# Shaping a minibinder for an archaeal DUF3227 protein

The target is a DUF3227 domain-containing protein from a Candidatus Bathyarchaeota archaeon, and the sequence shown may be just one domain of it.

Target sequence: MDEFERLLLKTIDETLRYTFGDVTTQAIYDYLEKKSCPISEIPRKLNTFSIELRMILGTGRRQILGSAAILEKTILKKLCLKLGIEFNEKGPVVFSDYIKKLREVYNHGKVRKF

The starting binder, 79 residues long: NKKKKIFKLYFKEALKVNKYVIKVLFGGEKSEKIIKKLEKKAEKLKKKQIKTITFDNFDDDFLLKLMSEINKLLEELLK

The predicted pose of the binder on its target:
């Protein structure tokens, strides 16, 4: 597991525990594990994570965003802050696509510094 | 009143999340009992919050805050 993936997992865990507390967060992780998405696999199974998060937390009503989408956006904003990257409201809508873009920026930043 | 209608939509969404997590965690008859208790406590919380609602910003942070407050009720029920 590389540094980017460790930072992503830390951000996910912090966001979940802040929102739901430890007991509910563990229940979410237990559910994900039953869906073949244990914590260690989340960075490599981002689409599964996003789908199953929507199954647990909901997609929302027409006039408000669902809890899953809001949680993902919060994760993205916090990750951007940790990376020193400005969060782009117009960026990829799909969570896994946004994470892929952030990884590319992160990797290019390391290369350019060399 | 428009603010109260929007608040009720946000509260319903936040409560739904916590009820689903109970179903995942416990299942069956036990989950039904916990959900009934949570709904009673959440209704009291909703009535209290409606009286104090002066916020003009129903945003993402507001929904997360409601989810967290309802989850605190759930955690008390699980102790």
């Amino acid at each position: 597991m590389d540094e980017f993936e460790r930072l992503l997992l830390k951000t996910i865990d912090e966001t979940l525990r802040y929102t739901f507390g430890d007991v509910t967060t563990q229940a979410i992780y237990d559910y994900l594990e039953k869906k073949s998405c244990p914590i260690s696999e989340i960075p490599r199974k981002l689409n599964t994570f996003s789908i199953e998060l929507r199954m647990i937390l909901g997609t929302g009503r027409r006039q408000i965003l669902g809890s899953a989408a809001i949680l993902e956006k919060t994760i993205l904003k916090k990750l951007c802050l940790k990376l020193g990257i400005e969060f782009n409201e117009k960026g990829p809508v799909v969570f896994s696509d946004y994470i892929k873009k952030l990884r590319e920026v992160y990797n290019h930043g390391k290369v350019r510094k060399f | 009143n428009k603010k109260k209608k929007i608040f009720k939509l946000y509260f319903k969404e936040a409560l739904k999340v916590n009820k689903y997590v109970i179903k995942v965690l416990f299942g069956g008859e036990k989950s039904e009992k916990i959900i009934k208790k949570l709904e009673k406590k959440a209704e009291k919380l909703k009535k209290k919050q409606i009286k104090t609602i002066t916020f003009d910003n129903f945003d993402d942070d507001f929904l997360l805050k409601l989810m967290s407050e309802i989850n605190k009720l759930l955690e008390e029920l699980l102790k």

The site spans helical stretches of the target around Phe20, Ile56 and Ile70, along with the loop from Gly58 to Gly66. The binder meets it with helices 1 and 3. All structures and binding effects here are model predictions, not experimental findings. Each mutant is made from, and compared with, the best design so far, called the current lead.

## Helix 3 and the target's loop

What does phenylalanine in place of the binder's Asp60 do to affinity? Predicted affinity falls sharply. In helix 3, Asp60 rests against the target's Ile70 and forms a salt bridge with its Lys73. A neutral, bulky ring cannot supply that charge pairing, which may be why the mutant finds no reliable binding position.

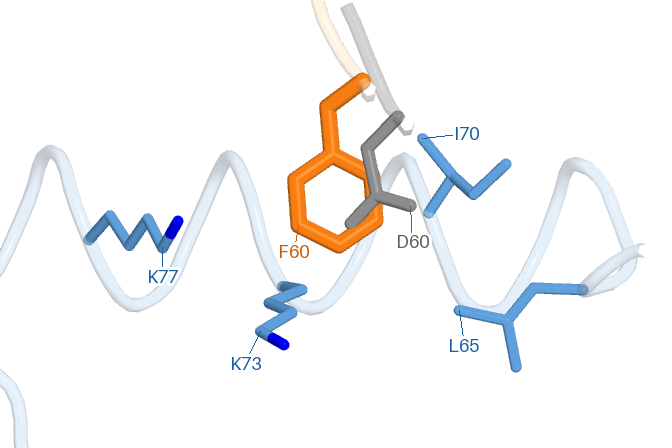
Phenylalanine in place of Asp60 near the target's Ile70, Lys73 and Lys77, with the old side chain gray, the new one orange and target residues blue. The close-ups each come from a single predicted structure, whose polar contacts are dashed; some don't hold up in repeat predictions, and the text doesn't count them.

How do tyrosine in place of the binder's Leu9, serine in place of Asp60 and proline in place of Ser68 rate together? Very harmful, by prediction, and the complex cannot be placed with confidence. Originally, Leu9 grazes the target's Arg61 and Ser68 lies against its Thr19. Serine gives up the salt bridge at position 60 and proline tends to disrupt helices, but the blame cannot be divided.

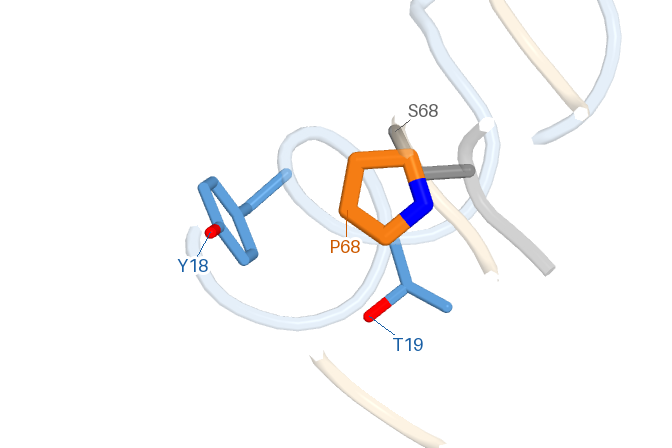
Proline in place of Ser68, with the target's Tyr18 and Thr19.

Would valine in place of the binder's Glu13 be worth keeping? No, predicted binding declines. In helix 1, the glutamate brushes the target's Leu57, Gly58, Gly60, Gly66 and Ser67. Valine settles against the target's Leu65 instead, while the binder's Met67 loses touch with Ser67. A long polar side chain may suit this stretch of loop better than a short, branched one.

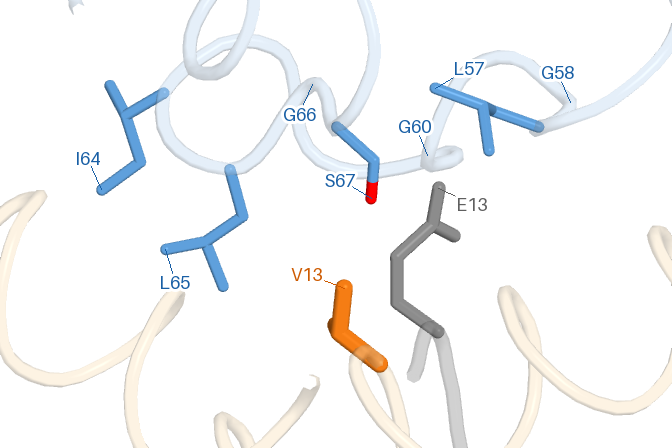
Valine in place of Glu13, with the target's Leu57, Leu65, Ser67 and neighboring loop residues.

Does the mutant with glutamine in place of the binder's Met67 lose affinity? Yes, it is predicted to lose a great deal. Methionine reaches from helix 3 to the target's Thr19, Phe20 and Ser67, whereas the mutant has no dependable docking arrangement. Glutamine is similar in length, so the likely problem is burying its polar amide.

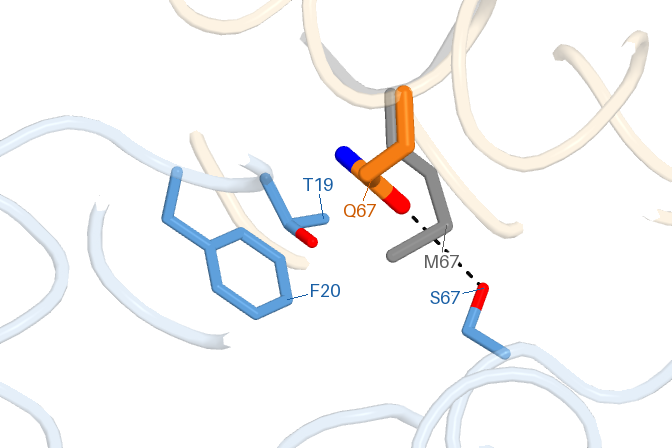
Glutamine in place of Met67, with the target's Thr19, Phe20 and Ser67.

Does isoleucine in place of the binder's Leu64 make it stick better? Yes, modelled binding improves, and this mutant becomes the current lead. Leucine contacts the target's Ile70 and Thr74; isoleucine keeps Ile70 and trades Thr74 for Tyr18 and Leu71. The binder's Asp60 also gains a salt bridge to the target's Lys77. Branching closer to the backbone seems to fit this hydrophobic patch better.

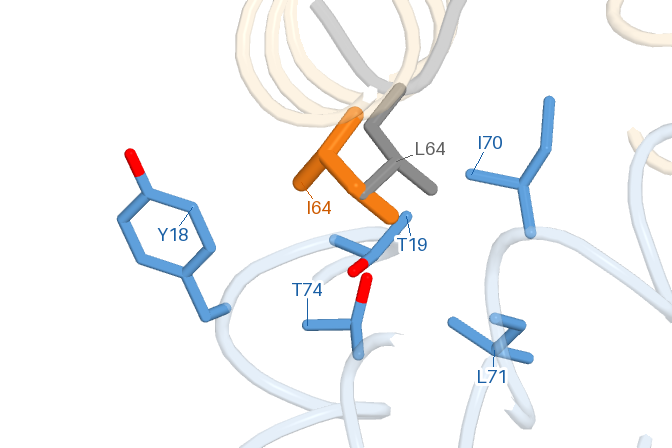
Isoleucine in place of Leu64, with the target's Tyr18, Thr19, Ile70, Leu71 and Thr74.

## Helix 1 and the hydrophobic patches

How does arginine in place of the binder's Tyr20 affect affinity? Computed affinity increases, and the mutation is carried forward. Tyrosine in helix 1 lies against the target's Tyr31 and Ile56. Arginine runs along Ile56, Leu57 and Gly58 and hydrogen-bonds to the backbone of Met55 and Ile56, plausibly finding carbonyl oxygens at a helix end.

The binder also shifts: its Val24 and Leu25 gain packing, while Tyr10 leaves the target's Gly66 and Ile70, and Met67 leaves Phe20. The benefit may therefore reflect more than the new hydrogen bonds.

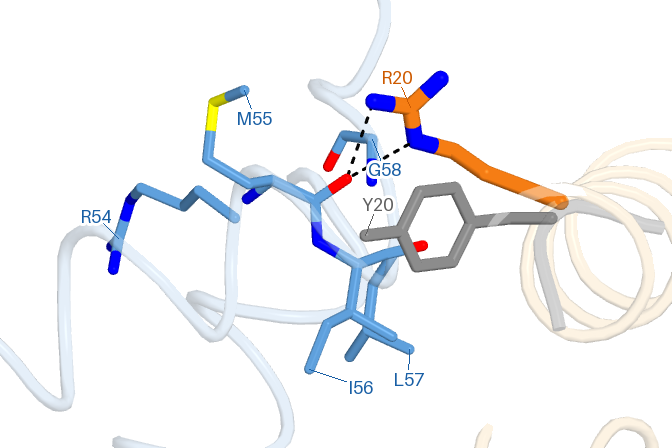
Arginine in place of Tyr20 beside the target's Arg54 to Gly58, with the old binder laid onto the new pose.

How does threonine in place of the binder's Ile64 rate? Most likely very harmful to predicted binding. In the current lead, isoleucine touches the target's Tyr18, Thr19, Ile70 and Leu71, and threonine retains only Thr19. Both branch near the backbone, so branching alone is evidently not enough; the patch seems to need hydrophobic bulk too.

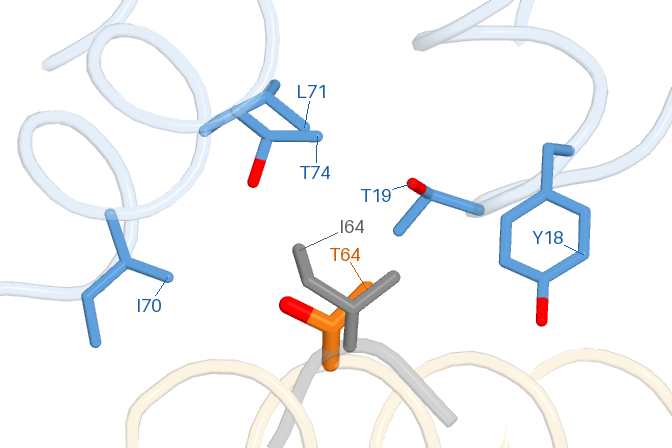
Threonine in place of Ile64, with the target's Tyr18, Thr19, Ile70, Leu71 and Thr74.

If aspartate were adopted in place of the binder's Leu9, would it be worth keeping? Not especially; predicted binding barely changes, and leucine stays. From helix 1, leucine only skims the target's Gln63 and Ile64, and aspartate only skims Ile64. In this design there seems little to gain or lose there.

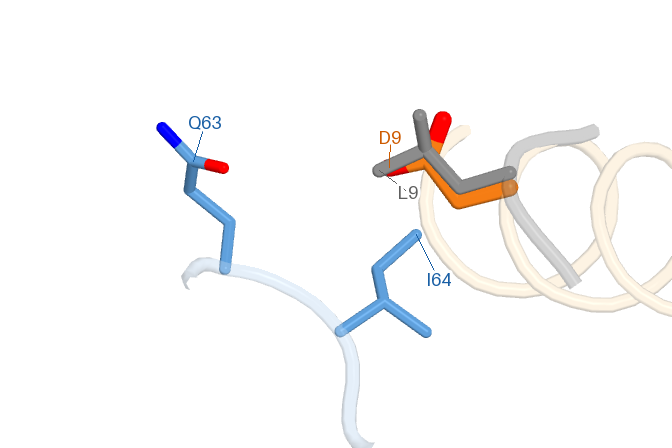
Aspartate in place of Leu9, with the target's Gln63 and Ile64.

Does the binder lose affinity with serine in place of Val17, glutamate in place of Asp56 and phenylalanine in place of Leu63? No, it gains predicted affinity, and all three enter the current lead. Val17 in helix 1 touches the target's Phe20 and Leu57; serine stays against Leu57 and hydrogen-bonds to its backbone and to the target's Ser67. In helix 3, Phe63 keeps leucine's contact with the target's Ile70 and adds Ser67. Binder position 56, in a loop, makes no lasting contact either way.

Elsewhere, the binder's Met67 regains the target's Phe20, its Arg20 and Asn71 each lose a backbone hydrogen bond, and its Glu75 leaves the target's Gly21. The new polar contacts and larger ring could both help, but neither is tested alone.

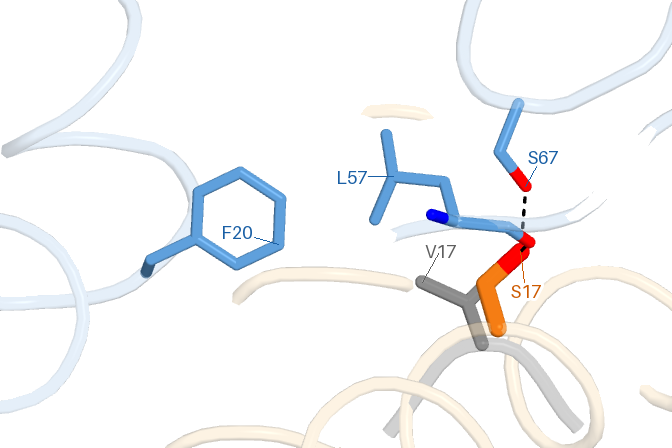
Serine in place of Val17, with the target's Phe20, Leu57 and Ser67.

Does leucine in place of the binder's Val21 give a better grip? No, predicted binding stays roughly where it was, so valine remains. Valine in helix 1 only brushes the target's Phe20, Thr24, Ile56 and Leu57. Leucine presses against them all, and its backbone hydrogen-bonds to that of Ile56. The contacts do not explain why this brings no gain.

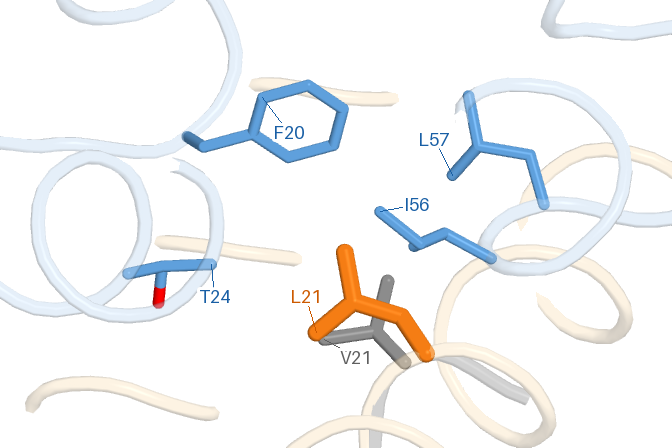
Leucine in place of Val21, with the target's Phe20, Thr24, Ile56 and Leu57.

## Around the target's Thr24 and Tyr31

What is the effect of arginine in place of the binder's Val24, tryptophan in place of Asp60 and glycine in place of Met67? Predicted affinity drops steeply, with no trustworthy bound arrangement. Val24 normally sits against the target's Tyr31 and Ile56, Asp60 pairs with its Lys73 and Lys77, and Met67 covers its Thr19, Phe20 and Ser67. The mutations put charge on a hydrophobic patch, remove salt bridges and strip away a packing side chain. Any of these could matter.

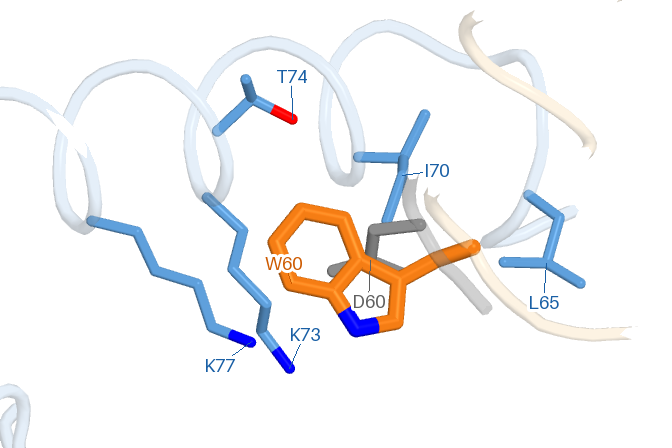
Tryptophan in place of Asp60, with the target's Leu65, Ile70, Lys73, Thr74 and Lys77.

How do asparagine in place of the binder's Tyr10, alanine in place of Val24 and isoleucine in place of Leu25 rate? Very harmful in the prediction. All three lie in helix 1. Asn10 loses tyrosine's contact with the target's Ile64, and Ala24 falls short of its Tyr31 and Ile56. Leu25 spans the target's Ala27, Ile28, Tyr31 and Ile56, but isoleucine keeps only Ala27. Despite new contacts from the binder's Val21 and Asn71, the combined loss of packing probably dominates.

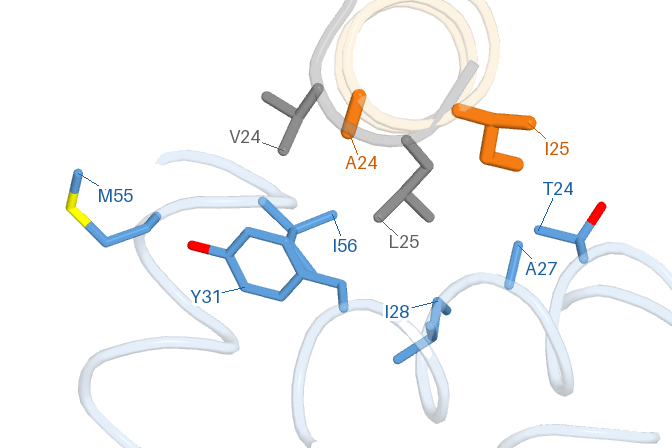
Isoleucine in place of Leu25 and alanine in place of Val24, with target residues including Ala27, Ile28, Tyr31 and Ile56.

Would tyrosine in place of the binder's Asn71 be worth adopting? No, computed binding declines severely. Asparagine in helix 3 lies against the target's Phe20 and hydrogen-bonds to its Thr24. Tyrosine keeps the Phe20 contact but loses the bond, suggesting that a compact polar side chain belongs here. A new contact between the binder's Leu9 and the target's Ile64 does not compensate.

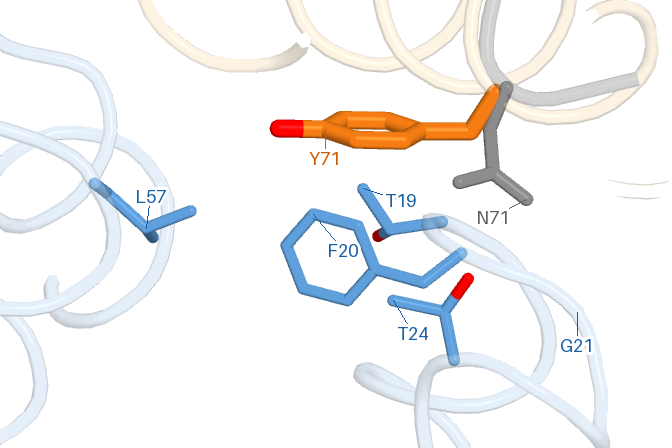
Tyrosine in place of Asn71, with target residues including Phe20 and Thr24.

Is affinity lost with valine in place of both the binder's Leu9 and Tyr10, plus phenylalanine in place of Leu25? Yes, the predicted loss is large. Position 9 moves from the target's Gln63 to its Ile64, which position 10 no longer holds. Phe25 retains only Ala27 of leucine's partners, and the binder's Val24 and Phe26 also lose packing, although its Arg20 and Asn71 recover backbone hydrogen bonds. Leucine's shape may matter at position 25, but both mutants that replace it also remove Tyr10.

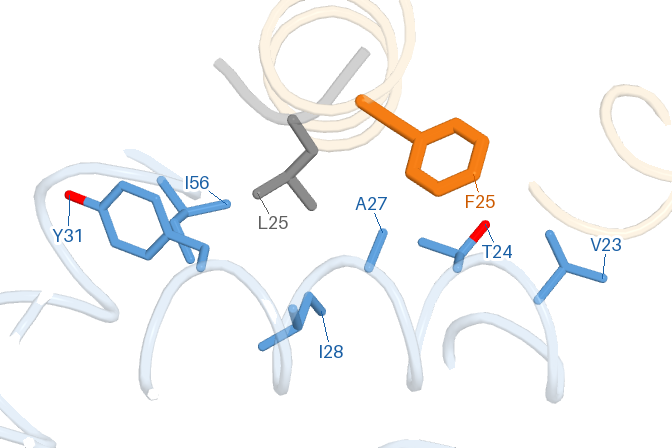
Phenylalanine in place of Leu25, with target residues including Ala27, Ile28, Tyr31 and Ile56.

## The center and rim of the interface

Do arginine in place of the binder's Lys23, leucine in place of Met67 and isoleucine in place of Glu75 make it stick better? Yes, predicted binding improves, and the current lead takes all three. Position 23 in helix 1 has no stable target contact before or after. Leu67 keeps the target's Thr19 and Ser67 but gives up Phe20. Glu75 in helix 3 merely skirts the target's Phe20 to Thr24, whereas isoleucine settles on Val23, and the binder's Ser68 gains a hydrogen bond to the backbone of the target's Thr19. The hydrophobic pairing with Val23 is a plausible contributor, though no mutation is isolated.

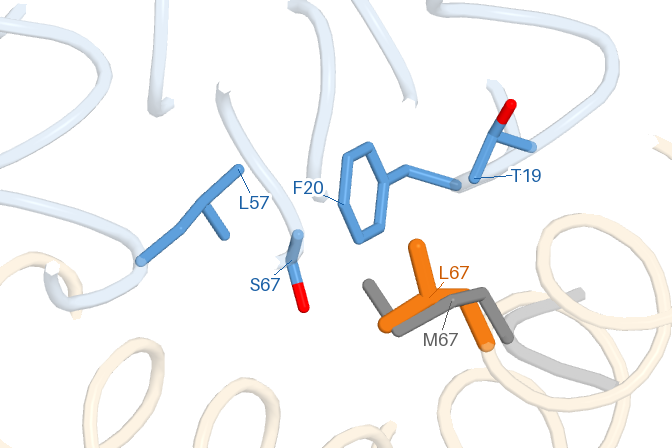
Leucine in place of Met67, with the target's Thr19, Phe20, Leu57 and Ser67.

What does aspartate in place of the binder's Leu9 do to affinity in this newer lead? Predicted affinity decreases. Leucine grazes the target's Gln63 and Ile64, while aspartate sits against Ile64. The binder's Arg20 and Leu67 add contacts with the target's Gly58 and Phe20, respectively. Charge against a hydrophobic side chain could be costly, and the earlier neutral result suggests that the effect depends on the surrounding design.

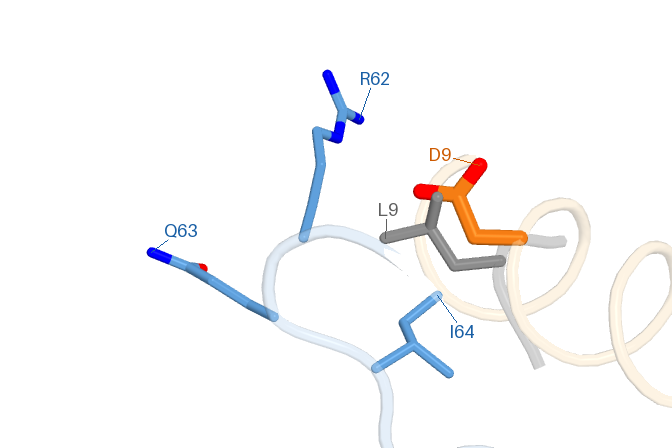
Aspartate in place of Leu9, with the target's Arg62, Gln63 and Ile64.

How does leucine in place of the binder's Asp61 rate? Strongly harmful, according to the prediction. Either side chain in helix 3 only just reaches the target's Tyr18, so local contacts do not explain the drop. Farther away, the binder's Arg20 and Leu67 gain packing, but its Leu25 loses the target's Ile28 and Ile56, and its Phe26 loses Val23. The harm may be indirect.

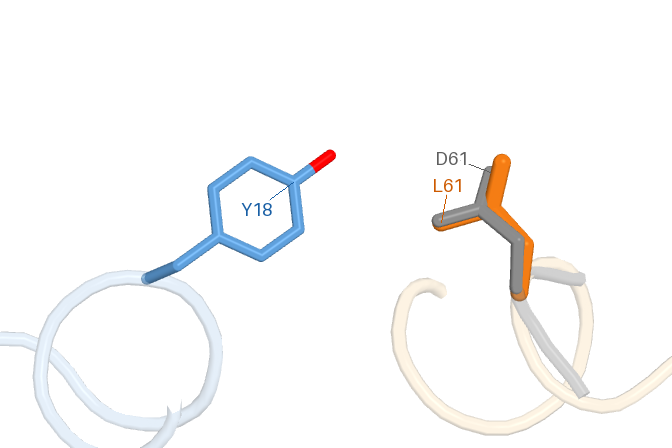
Leucine in place of Asp61, with the target's Tyr18.

Would tyrosine in place of the binder's Phe26 be worth keeping? No, modelled binding declines. In the loop after helix 1, phenylalanine lies against the target's Val23 and Ala27. Tyrosine keeps Ala27 and hydrogen-bonds to Thr24 but loses Val23. The new bond apparently does not repay the lost hydrophobic contact.

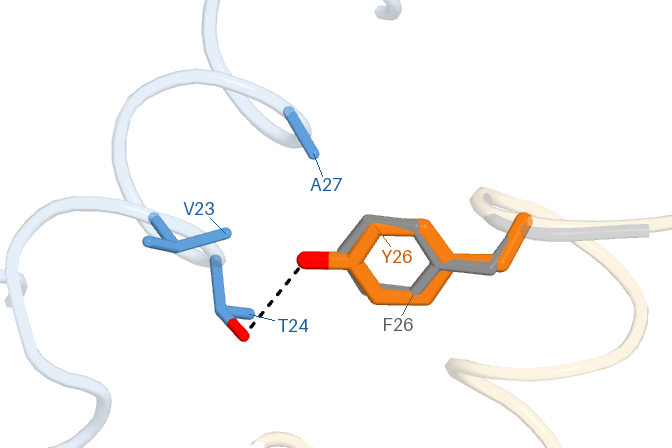
Tyrosine in place of Phe26, with the target's Val23, Thr24 and Ala27.

## The whole interface

The best design carries Ser17, Arg20, Arg23, Glu56, Phe63, Ile64, Leu67 and Ile75. It is predicted to bind far better than the starting binder, and its interface is modelled with confidence.

Final sequence: NKKKKIFKLYFKEALKSNKRVIRVLFGGEKSEKIIKKLEKKAEKLKKKQIKTITFENFDDDFFIKLLSEINKLLIELLK

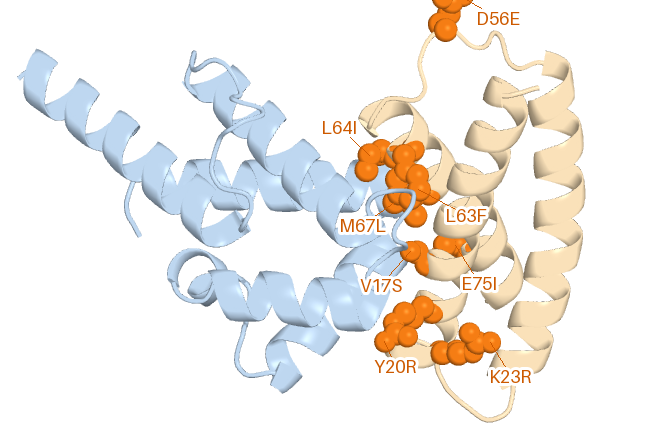
The whole final complex, with the target pale blue, the binder pale orange and side chains that differ from the start as orange spheres.

On binder helix 3, the predictions favor aspartate at 60 facing the target's Lys73 and Lys77, isoleucine at 64 against its Tyr18, Ile70 and Leu71, a hydrophobic side chain at 67, and asparagine at 71 bonding to its Thr24. Phenylalanine at 63 and isoleucine at 75 also fit, though each arrives in a group.

On binder helix 1, they favor arginine at 20 reaching the target's backbone near Met55. With support only from combined mutations, they also favor serine at 17, tyrosine at 10, and valine and leucine at 24 and 25 over the target's Tyr31 and Ile56. Just beyond, position 26 prefers phenylalanine to tyrosine.

The predictions argue against polar side chains at binder positions 64 and 67, aromatic rings at 60 and 71, and aspartate at 9 in the final design. They also discourage swapping the binder's Glu13 or Asp61 for hydrophobic residues, however light their contacts look.